Target, a bacterial DUF4145 domain-containing protein: MLDGITMERRAQIDVVSDFLSQAERLLSTKNVHPAAPTVIIGASLEEFLRNWIEEVGLSLGNKKLSLDAYATILREAELIAKQDIKDITSWSGLRNHAAHGEWGEVQDKQRINLMLEGVNLFMRKYGGRNS

Starting nanobody, numbered sequentially rather than by an antibody scheme: EVQLLESGGGLVQPGGSLRLSCAASGRTVSELRMAWFRQAPGKERELVSEITKSGRTKYADSVKGRFTISRDNSKNTLYLQMNSLKPEDTAVYYCNAVDVNDYGTSLYWGQGTLVTVSS

Backbone model:
């Protein structure tokens, strides 16, 4: 493993990417409330960040395990940019609304599609080696 | 490709000092987040110290005040100065680098260097 991410992390990124494809299909389904794909997108991002933190051996400390906590840990290590914190905080808010039954806050499919596109781009930037 | 080559491990008495080196190639050390990890027999690998691209440092509580992480850009090398060594510092020490660039994110490890602190 001289020039890339571990085989374990690559396999996990593939699984998370498949979940994001499923969220995309749910967003295109007329009888599915956008809260469902929103939860999937948020959970997928959470798993991606947690695996990354574990792979590089960063400490989770005593904090509750959340998207915002994971983003702070990665930002303090300077592995993600300040703009990424803003993006993750916005996505965390949407995921929390969806998960807590505040579905009026995630009614707009276009907003959730932008979240999906943003998370996909974030994971593409940080999730693998490009040739 | 970043390649990392550790050196400087060995046998030392309690209270002694060692300096570990990690020579990097392929990228400059100031463009990487770098760290030292250690793994004692029968224990999980743990973070010892890290240095960010901007030069901010962090230390595990167990080594604060005794260990110092640094880098020398002219030699493209990461260092760990270990003072006041204790038997519990006995472990294989690993150099680690995370490269986040326009092409993605890559993680690199050295081969490890053994440090034995024996009374």
């Amino acid at each position: 493993m001289l020039d890339g991410i571990t085989m374990e992390r690559r396999a996990q990124i593939d699984v998370v990417s498949d979940f994001l494809s499923q969220a995309e299909r749910l967003l295109s389904t007329k009888n599915v409330h956008p809260a469902a794909p929103t939860v999937i997108i948020g959970a997928s991002l959470e798993e991606f960040l947690r695996n990354w933190i574990e792979e590089v051996g960063l400490s989770l400390g005593n904090k509750k395990l959340s998207l915002d906590a994971y983003a702070t840990i990665l930002r303090e290590a300077e592995l993600i940019a300040k703009q990424d914190i803003k993006d993750i905080t916005s996505w965390s808010g949407l995921r929390n609304h969806a998960a807590h039954g505040e579905w009026g806050e995630v009614q707009d499919k276009q907003r959730i599609n932008l979240m999906l596109e943003g998370v996909n781009l974030f994971m593409r930037k940080y999730g693998g080696r490009n040739s | 490709e970043v390649q990392l080559l550790e050196s400087g491990g060995g046998l030392v008495q309690p209270g002694g000092s060692l300096r570990l080196s990690c020579a990097a190639s392929g990228r400059t050390v100031s463009e990487l987040r770098m760290a030292w990890f250690r793994q004692a027999p029968g224990k999980e690998r743990e973070l010892v110290s890290e240095i960010t691209k901007s030069g901010r440092t962090k230390y595990a509580d167990s080594v604060k005040g005794r260990f110092t992480i640094s880098r020398d850009n002219s030699k493209n090398t990461l260092y760990l100065q270990m003072n006041s060594l204790k038997p519990e510092d006995t472990a294989v020490y690993y150099c680690n680098a995370v490269d986040v660039n326009d092409y993605g994110t890559s993680l690199y490890w050295g081969q490890g260097t053994l440090v034995t602190v024996s009374s």

The site spans helices and neighbouring loops. The binder's CDR2 meets the target's E76, A77 and E78, with T52, K53 and S54 hydrogen-bonding to E78. Binder R33 and V98 rest against target L79, and framework F37 against target G57. CDR3 lies along the target's W52, E55, V56 and Y126. Every structure and change in binding described here is a computational prediction, and none has been measured.

The first step makes R56→K in CDR2 and S106→G in CDR3, and predicted affinity rises. The arginine forms a salt bridge with target E78 and a hydrogen bond to the E76 backbone, whereas lysine only grazes E78. Position 106 stays at the margin of target R129, but binder T105 trades contacts with target W52 and Y126 for a hydrogen bond to the K125 backbone. Glycine may let the loop settle differently, though neither mutation is tested alone. Both enter the working design.

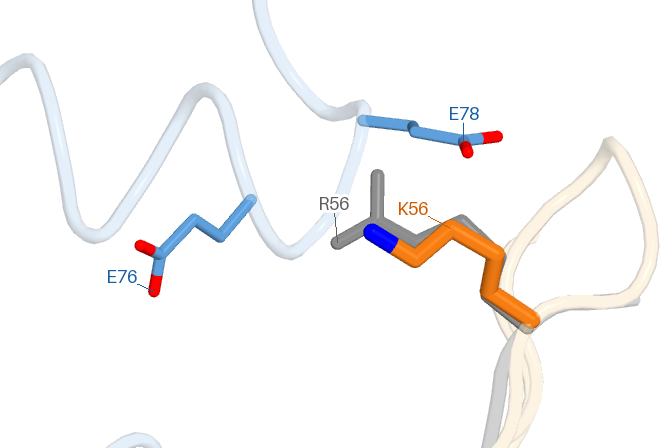
R56→K near target E76 and E78, with the old side chain gray, the new one orange and target residues blue. In every panel, a dashed line is a polar contact in that particular model; the text goes by what most predictions agree on, which may be fewer bonds.

With E50→M in CDR2 and N101→D in CDR3, the nanobody is predicted to bind more tightly. Methionine fits against target L58 and A77, nonpolar residues that glutamate hardly reaches. Aspartate forms a salt bridge with target R129, where asparagine only brushes K125. Framework L47 also meets target G57. Either mutation could explain the gain, and both are kept.

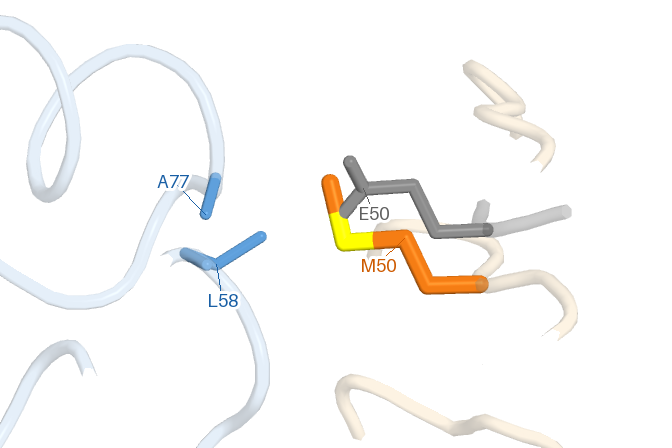
E50→M beside target L58 and A77.

D101→N with L107→A, both in CDR3, is expected to give a much weaker binder. No reliable complex emerges. The pair removes the charge that pairs with target R129 and most of the side chain lying against target E55, and either loss may matter. The working design is unchanged.

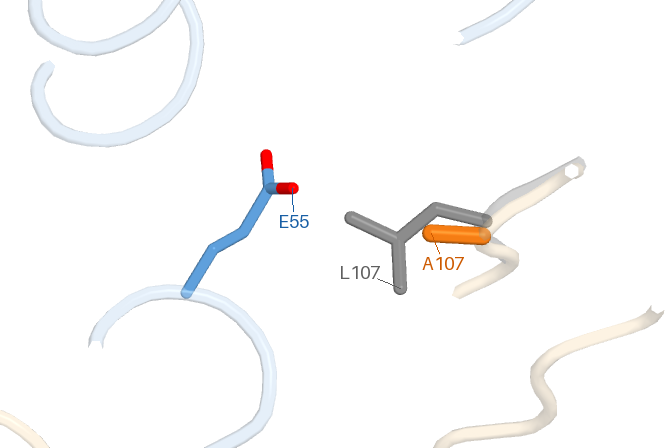
L107→A near target E55, with the variant laid onto the earlier pose.

Predicted affinity rises with D102→G in CDR3. Neither residue does more than skim target K125, but the neighbours rearrange. Binder G104 takes up a backbone hydrogen bond to K125, while T105 releases K125 and bonds to the backbone of target Y126 and G127. Glycine's flexibility probably helps the loop follow the target's main chain, and it is carried forward.

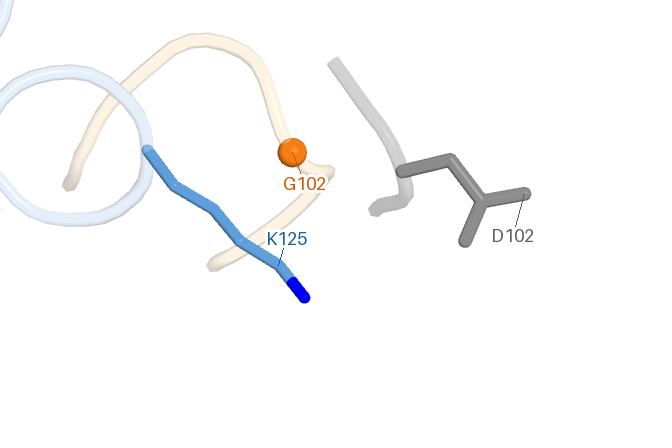
D102→G beside target K125.

The next step pairs M50→V in CDR2 with T105→W in CDR3, and predicted affinity falls sharply. Tryptophan keeps threonine's backbone bonds and spreads over target R9, W52, E55, V56, Y126 and G128. The shorter valine, however, loses target L58 and A77, and binder R33 leaves target L79. Added surface on one side apparently cannot make up for losses on the other, so the pair is dropped.

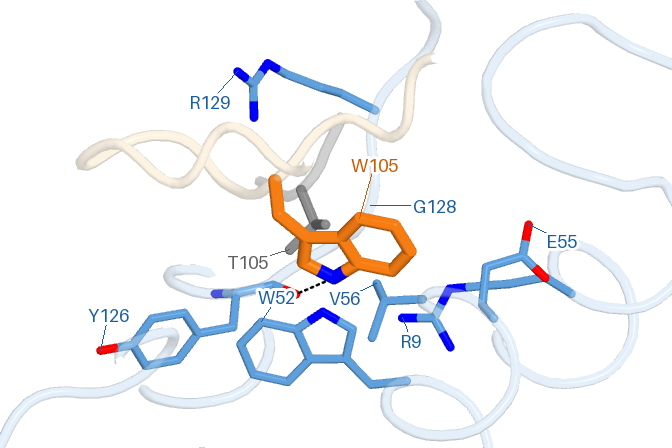
T105→W among target R9, W52, E55, V56, Y126, G128 and R129.

Y103→E in CDR3 is predicted to bind far more weakly. Tyrosine sits at the fringe of target K125 and R129, yet glutamate pairs with neither. The pose shifts, binder T52 loses its hydrogen bond to target E78, and framework E44 ends up near the like charge of target E8. Tyrosine may support the loop's shape more than its slight contacts suggest, and it stays.

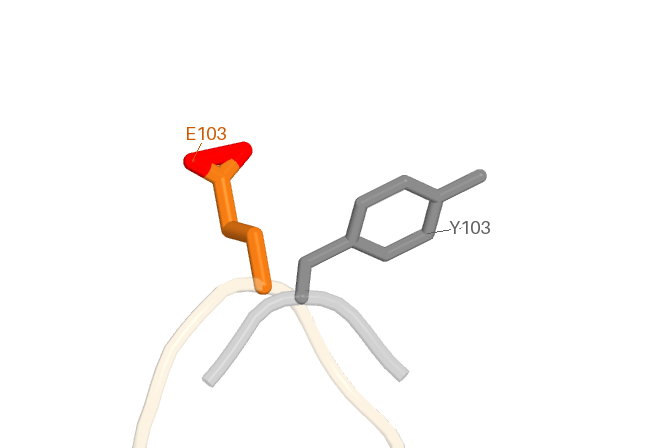
Y103→E, with the old binder laid onto the new pose and no target residue close enough to draw.

Combining L107→M and Y108→F in CDR3 brings a large drop in predicted affinity. Beforehand, leucine lies against target E55 and tyrosine hydrogen-bonds to target R129; afterwards, the binder has no dependable placement. The missing hydroxyl is a plausible cause, but methionine's share is unknown. Neither is kept.

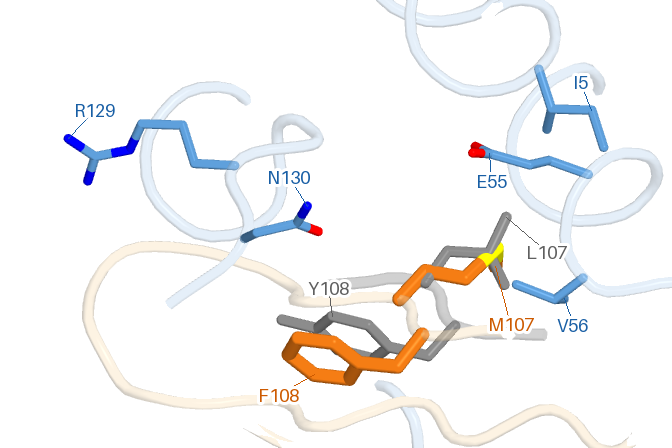
L107→M and Y108→F near target I5, E55, V56, R129 and N130.

K58→P in CDR2 is expected to be a far weaker binder. The lysine by now only brushes target E76, so lost contact hardly explains why the complex becomes uncertain. More likely, proline's rigid ring and lack of a backbone NH disturb the strand leaving CDR2. Lysine remains.

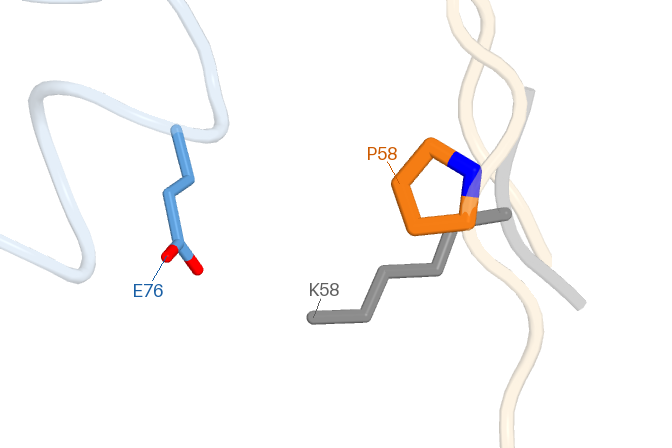
K58→P near target E76.

With M50→D in CDR2 and L107→H in CDR3, the design is predicted to bind much more weakly. It docks differently, with histidine leaving leucine's place at target E55 for W52, Y126 and G128. Aspartate finds no lasting partner, and a short, charged side chain seems ill-suited to target L58 and A77. Both mutations are set aside.

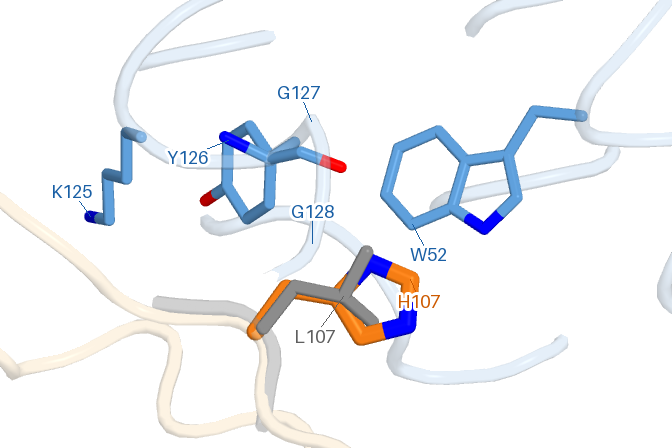
L107→H near target W52 and K125 to G128, with the old binder laid onto the new pose.

Predicted affinity falls steeply when T52→A in CDR2 joins G104→S in CDR3. The complex can no longer be placed with confidence. Alanine lacks the hydroxyl that bonds to target E78, and serine may restrict the turn through which G104 bonds to the target K125 backbone. Their effects cannot be separated, and neither is adopted.

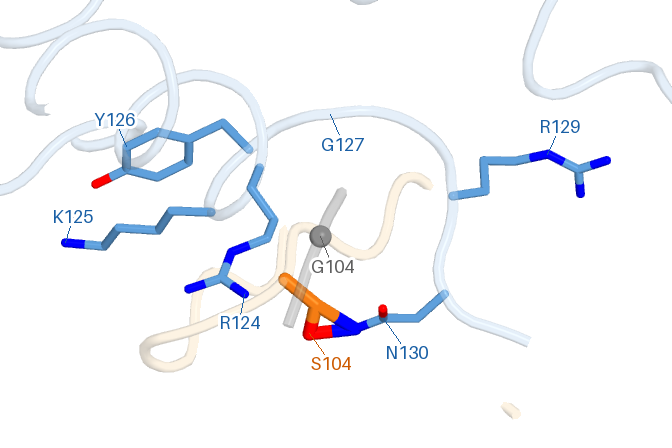
G104→S near target R124 to G127, R129 and N130.

L107→Y alone is expected to give a stronger binder. Where leucine leans on target E55, tyrosine nestles against G4, I5 and G128. It hydrogen-bonds to target R9, W52 and the Y126 backbone, and pairs its own backbone with G4. The pose shifts, bringing framework R45 to target M1 and L47 back to target G57, while binder G104 gives up its bond to target K125. A ring tipped with a hydroxyl appears to suit this partly polar pocket, and Y107 joins the working design.

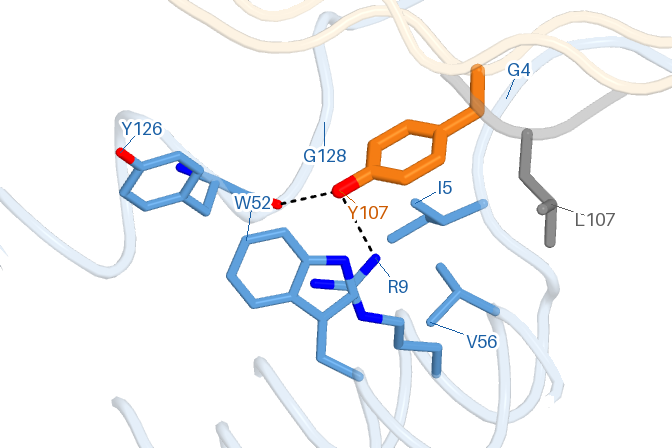
L107→Y among target G4, I5, R9, W52, V56, Y126 and G128.

R33→V in CDR1 together with D101→Y in CDR3 is predicted to bind more weakly. Valine preserves arginine's contact with target L79 and adds E78, but tyrosine gives up the salt bridge to target R129 with nothing in return. Binder F37, R45 and M50 also lose contacts. The missing charge is a likely contributor, and the pair is discarded.

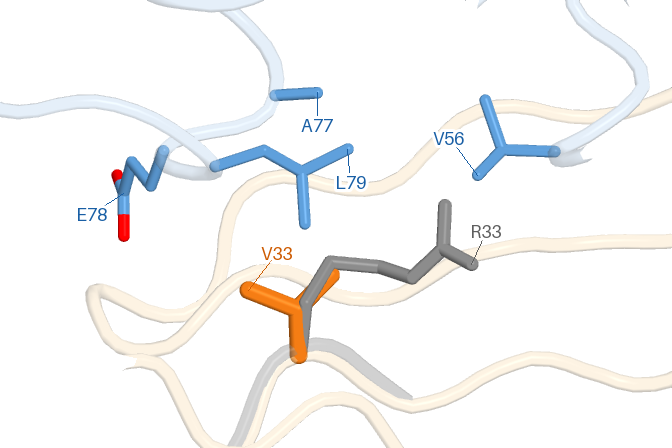
R33→V beside target V56, A77, E78 and L79.

M50→E and N in place of D101 (D101→N) restore the starting residues at both positions, and predicted affinity falls a long way. Glutamate scarcely reaches target L58 and A77, while asparagine exchanges the salt bridge to target R129 for a glancing contact with K125. Methionine and aspartate thus still matter as a pair in the shifted pose, and they are retained.

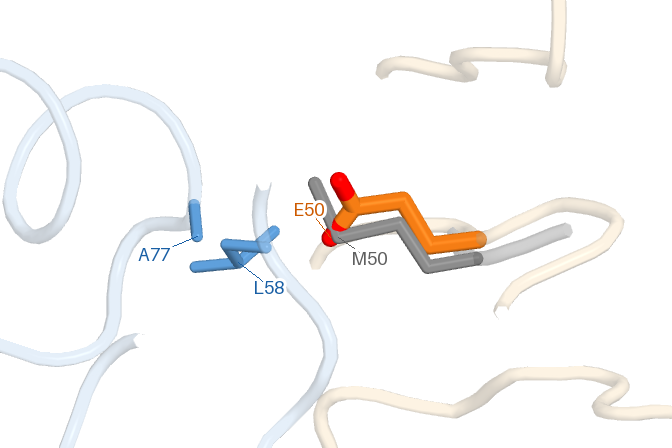
M50→E beside target L58 and A77.

The step with K53→N in CDR2 and T105→W in CDR3 is expected to be a much weaker binder. It yields no trustworthy complex. K53 binds target E78 through its backbone, which asparagine could in principle also do, while T105 lies closely along target K125, Y126 and R129. Tryptophan may be too bulky here, although both of its appearances involve a second mutation. The working design stands.

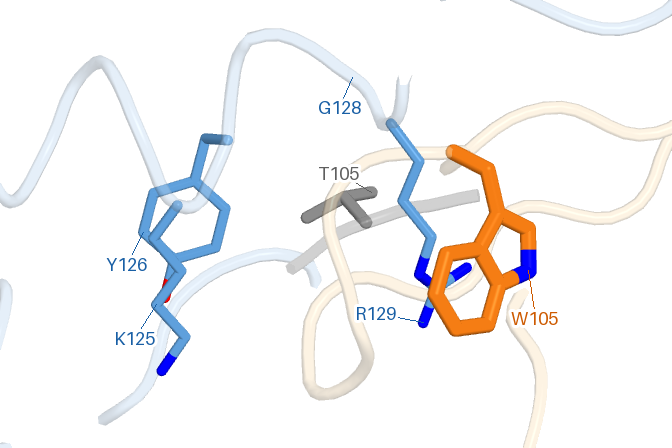
T105→W near target K125, Y126, G128 and R129, with the variant laid onto the earlier pose.

G104→D in CDR3 lowers predicted affinity greatly. Glycine lies just within reach of target K125 and R129, but aspartate engages neither. The pose shifts, and binder R33, F37 and R45 lose their contacts with target L79, G57 and M1, respectively. Taken with the serine variant, this suggests that the turn needs glycine, which stays.

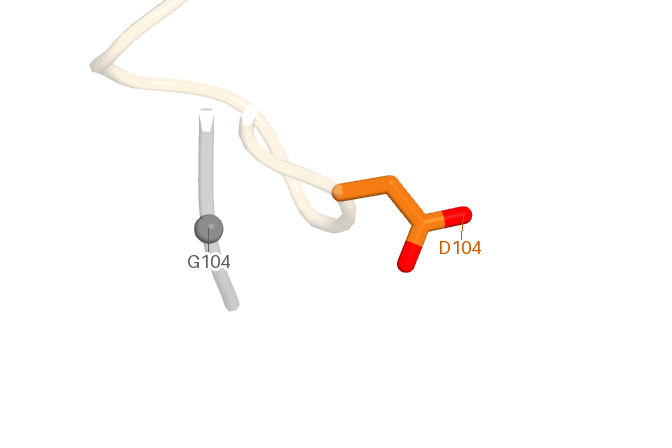
G104→D, with the old binder laid onto the new pose and no target residue close enough to draw.

With G102→R and Y107→W in CDR3, the nanobody is predicted to bind far more weakly. Arginine makes no persistent contact and may stiffen the loop relative to glycine. Tryptophan keeps target G4 and I5 and reaches E55 and V56, but loses tyrosine's hydrogen bonds to R9, W52 and Y126. Either could be responsible, and neither is kept.

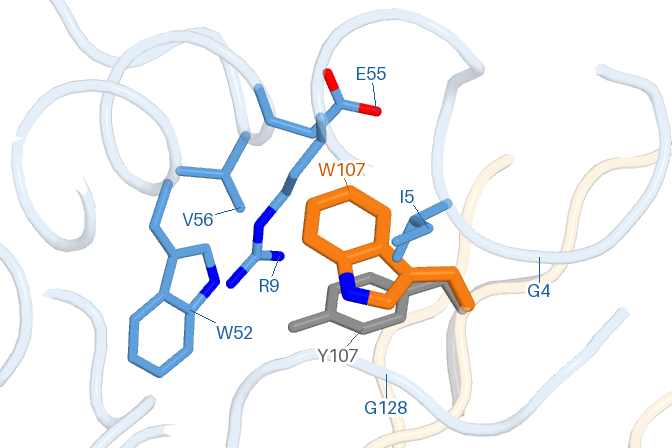
Y107→W among target G4, I5, R9, W52, E55, V56 and G128.

The best design overall carries E50→M, R56→K, N101→D, D102→G, S106→G and L107→Y. It has a confidently modelled interface and is predicted to bind much more tightly than the starting nanobody.

Final sequence: EVQLLESGGGLVQPGGSLRLSCAASGRTVSELRMAWFRQAPGKERELVSMITKSGKTKYADSVKGRFTISRDNSKNTLYLQMNSLKPEDTAVYYCNAVDVDGYGTGYYWGQGTLVTVSS

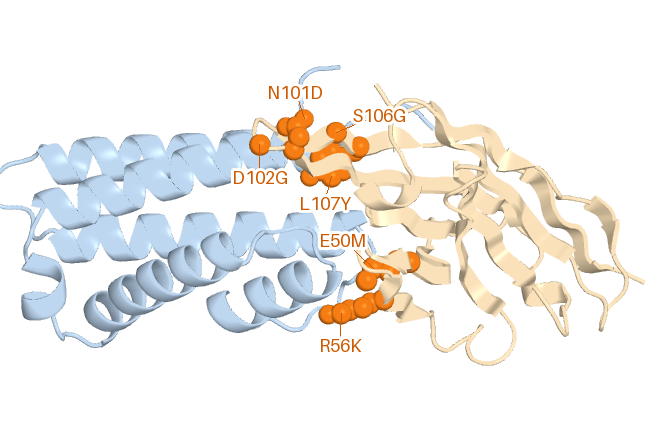
The final complex, with the target pale blue, the binder pale orange and side chains that differ from the start as orange spheres.

For this target, the predictions favor tyrosine at binder position 107, hydrogen-bonding to target R9, W52 and Y126, with binder Y108, W109, R45 and Y94 against the target's N-terminus. They favor a long nonpolar side chain at binder position 50 for target L58 and A77, and an acid at 101 for target R129, although the evidence for each comes from paired mutations. Target E78 is held by the hydroxyls of binder T52 and S54 and the nearby backbone. CDR3 follows the target's main chain from K125 to R129, and does best with glycine at 102 and 104, tyrosine at 103 and threonine at 105.

The predictions disfavor proline at binder position 58 and acids at 103 or 104, despite the basic target residues nearby. With less certainty, they also argue against short or acidic side chains at 50, tryptophan at 105, and removing the hydroxyls at 52, 107 or 108.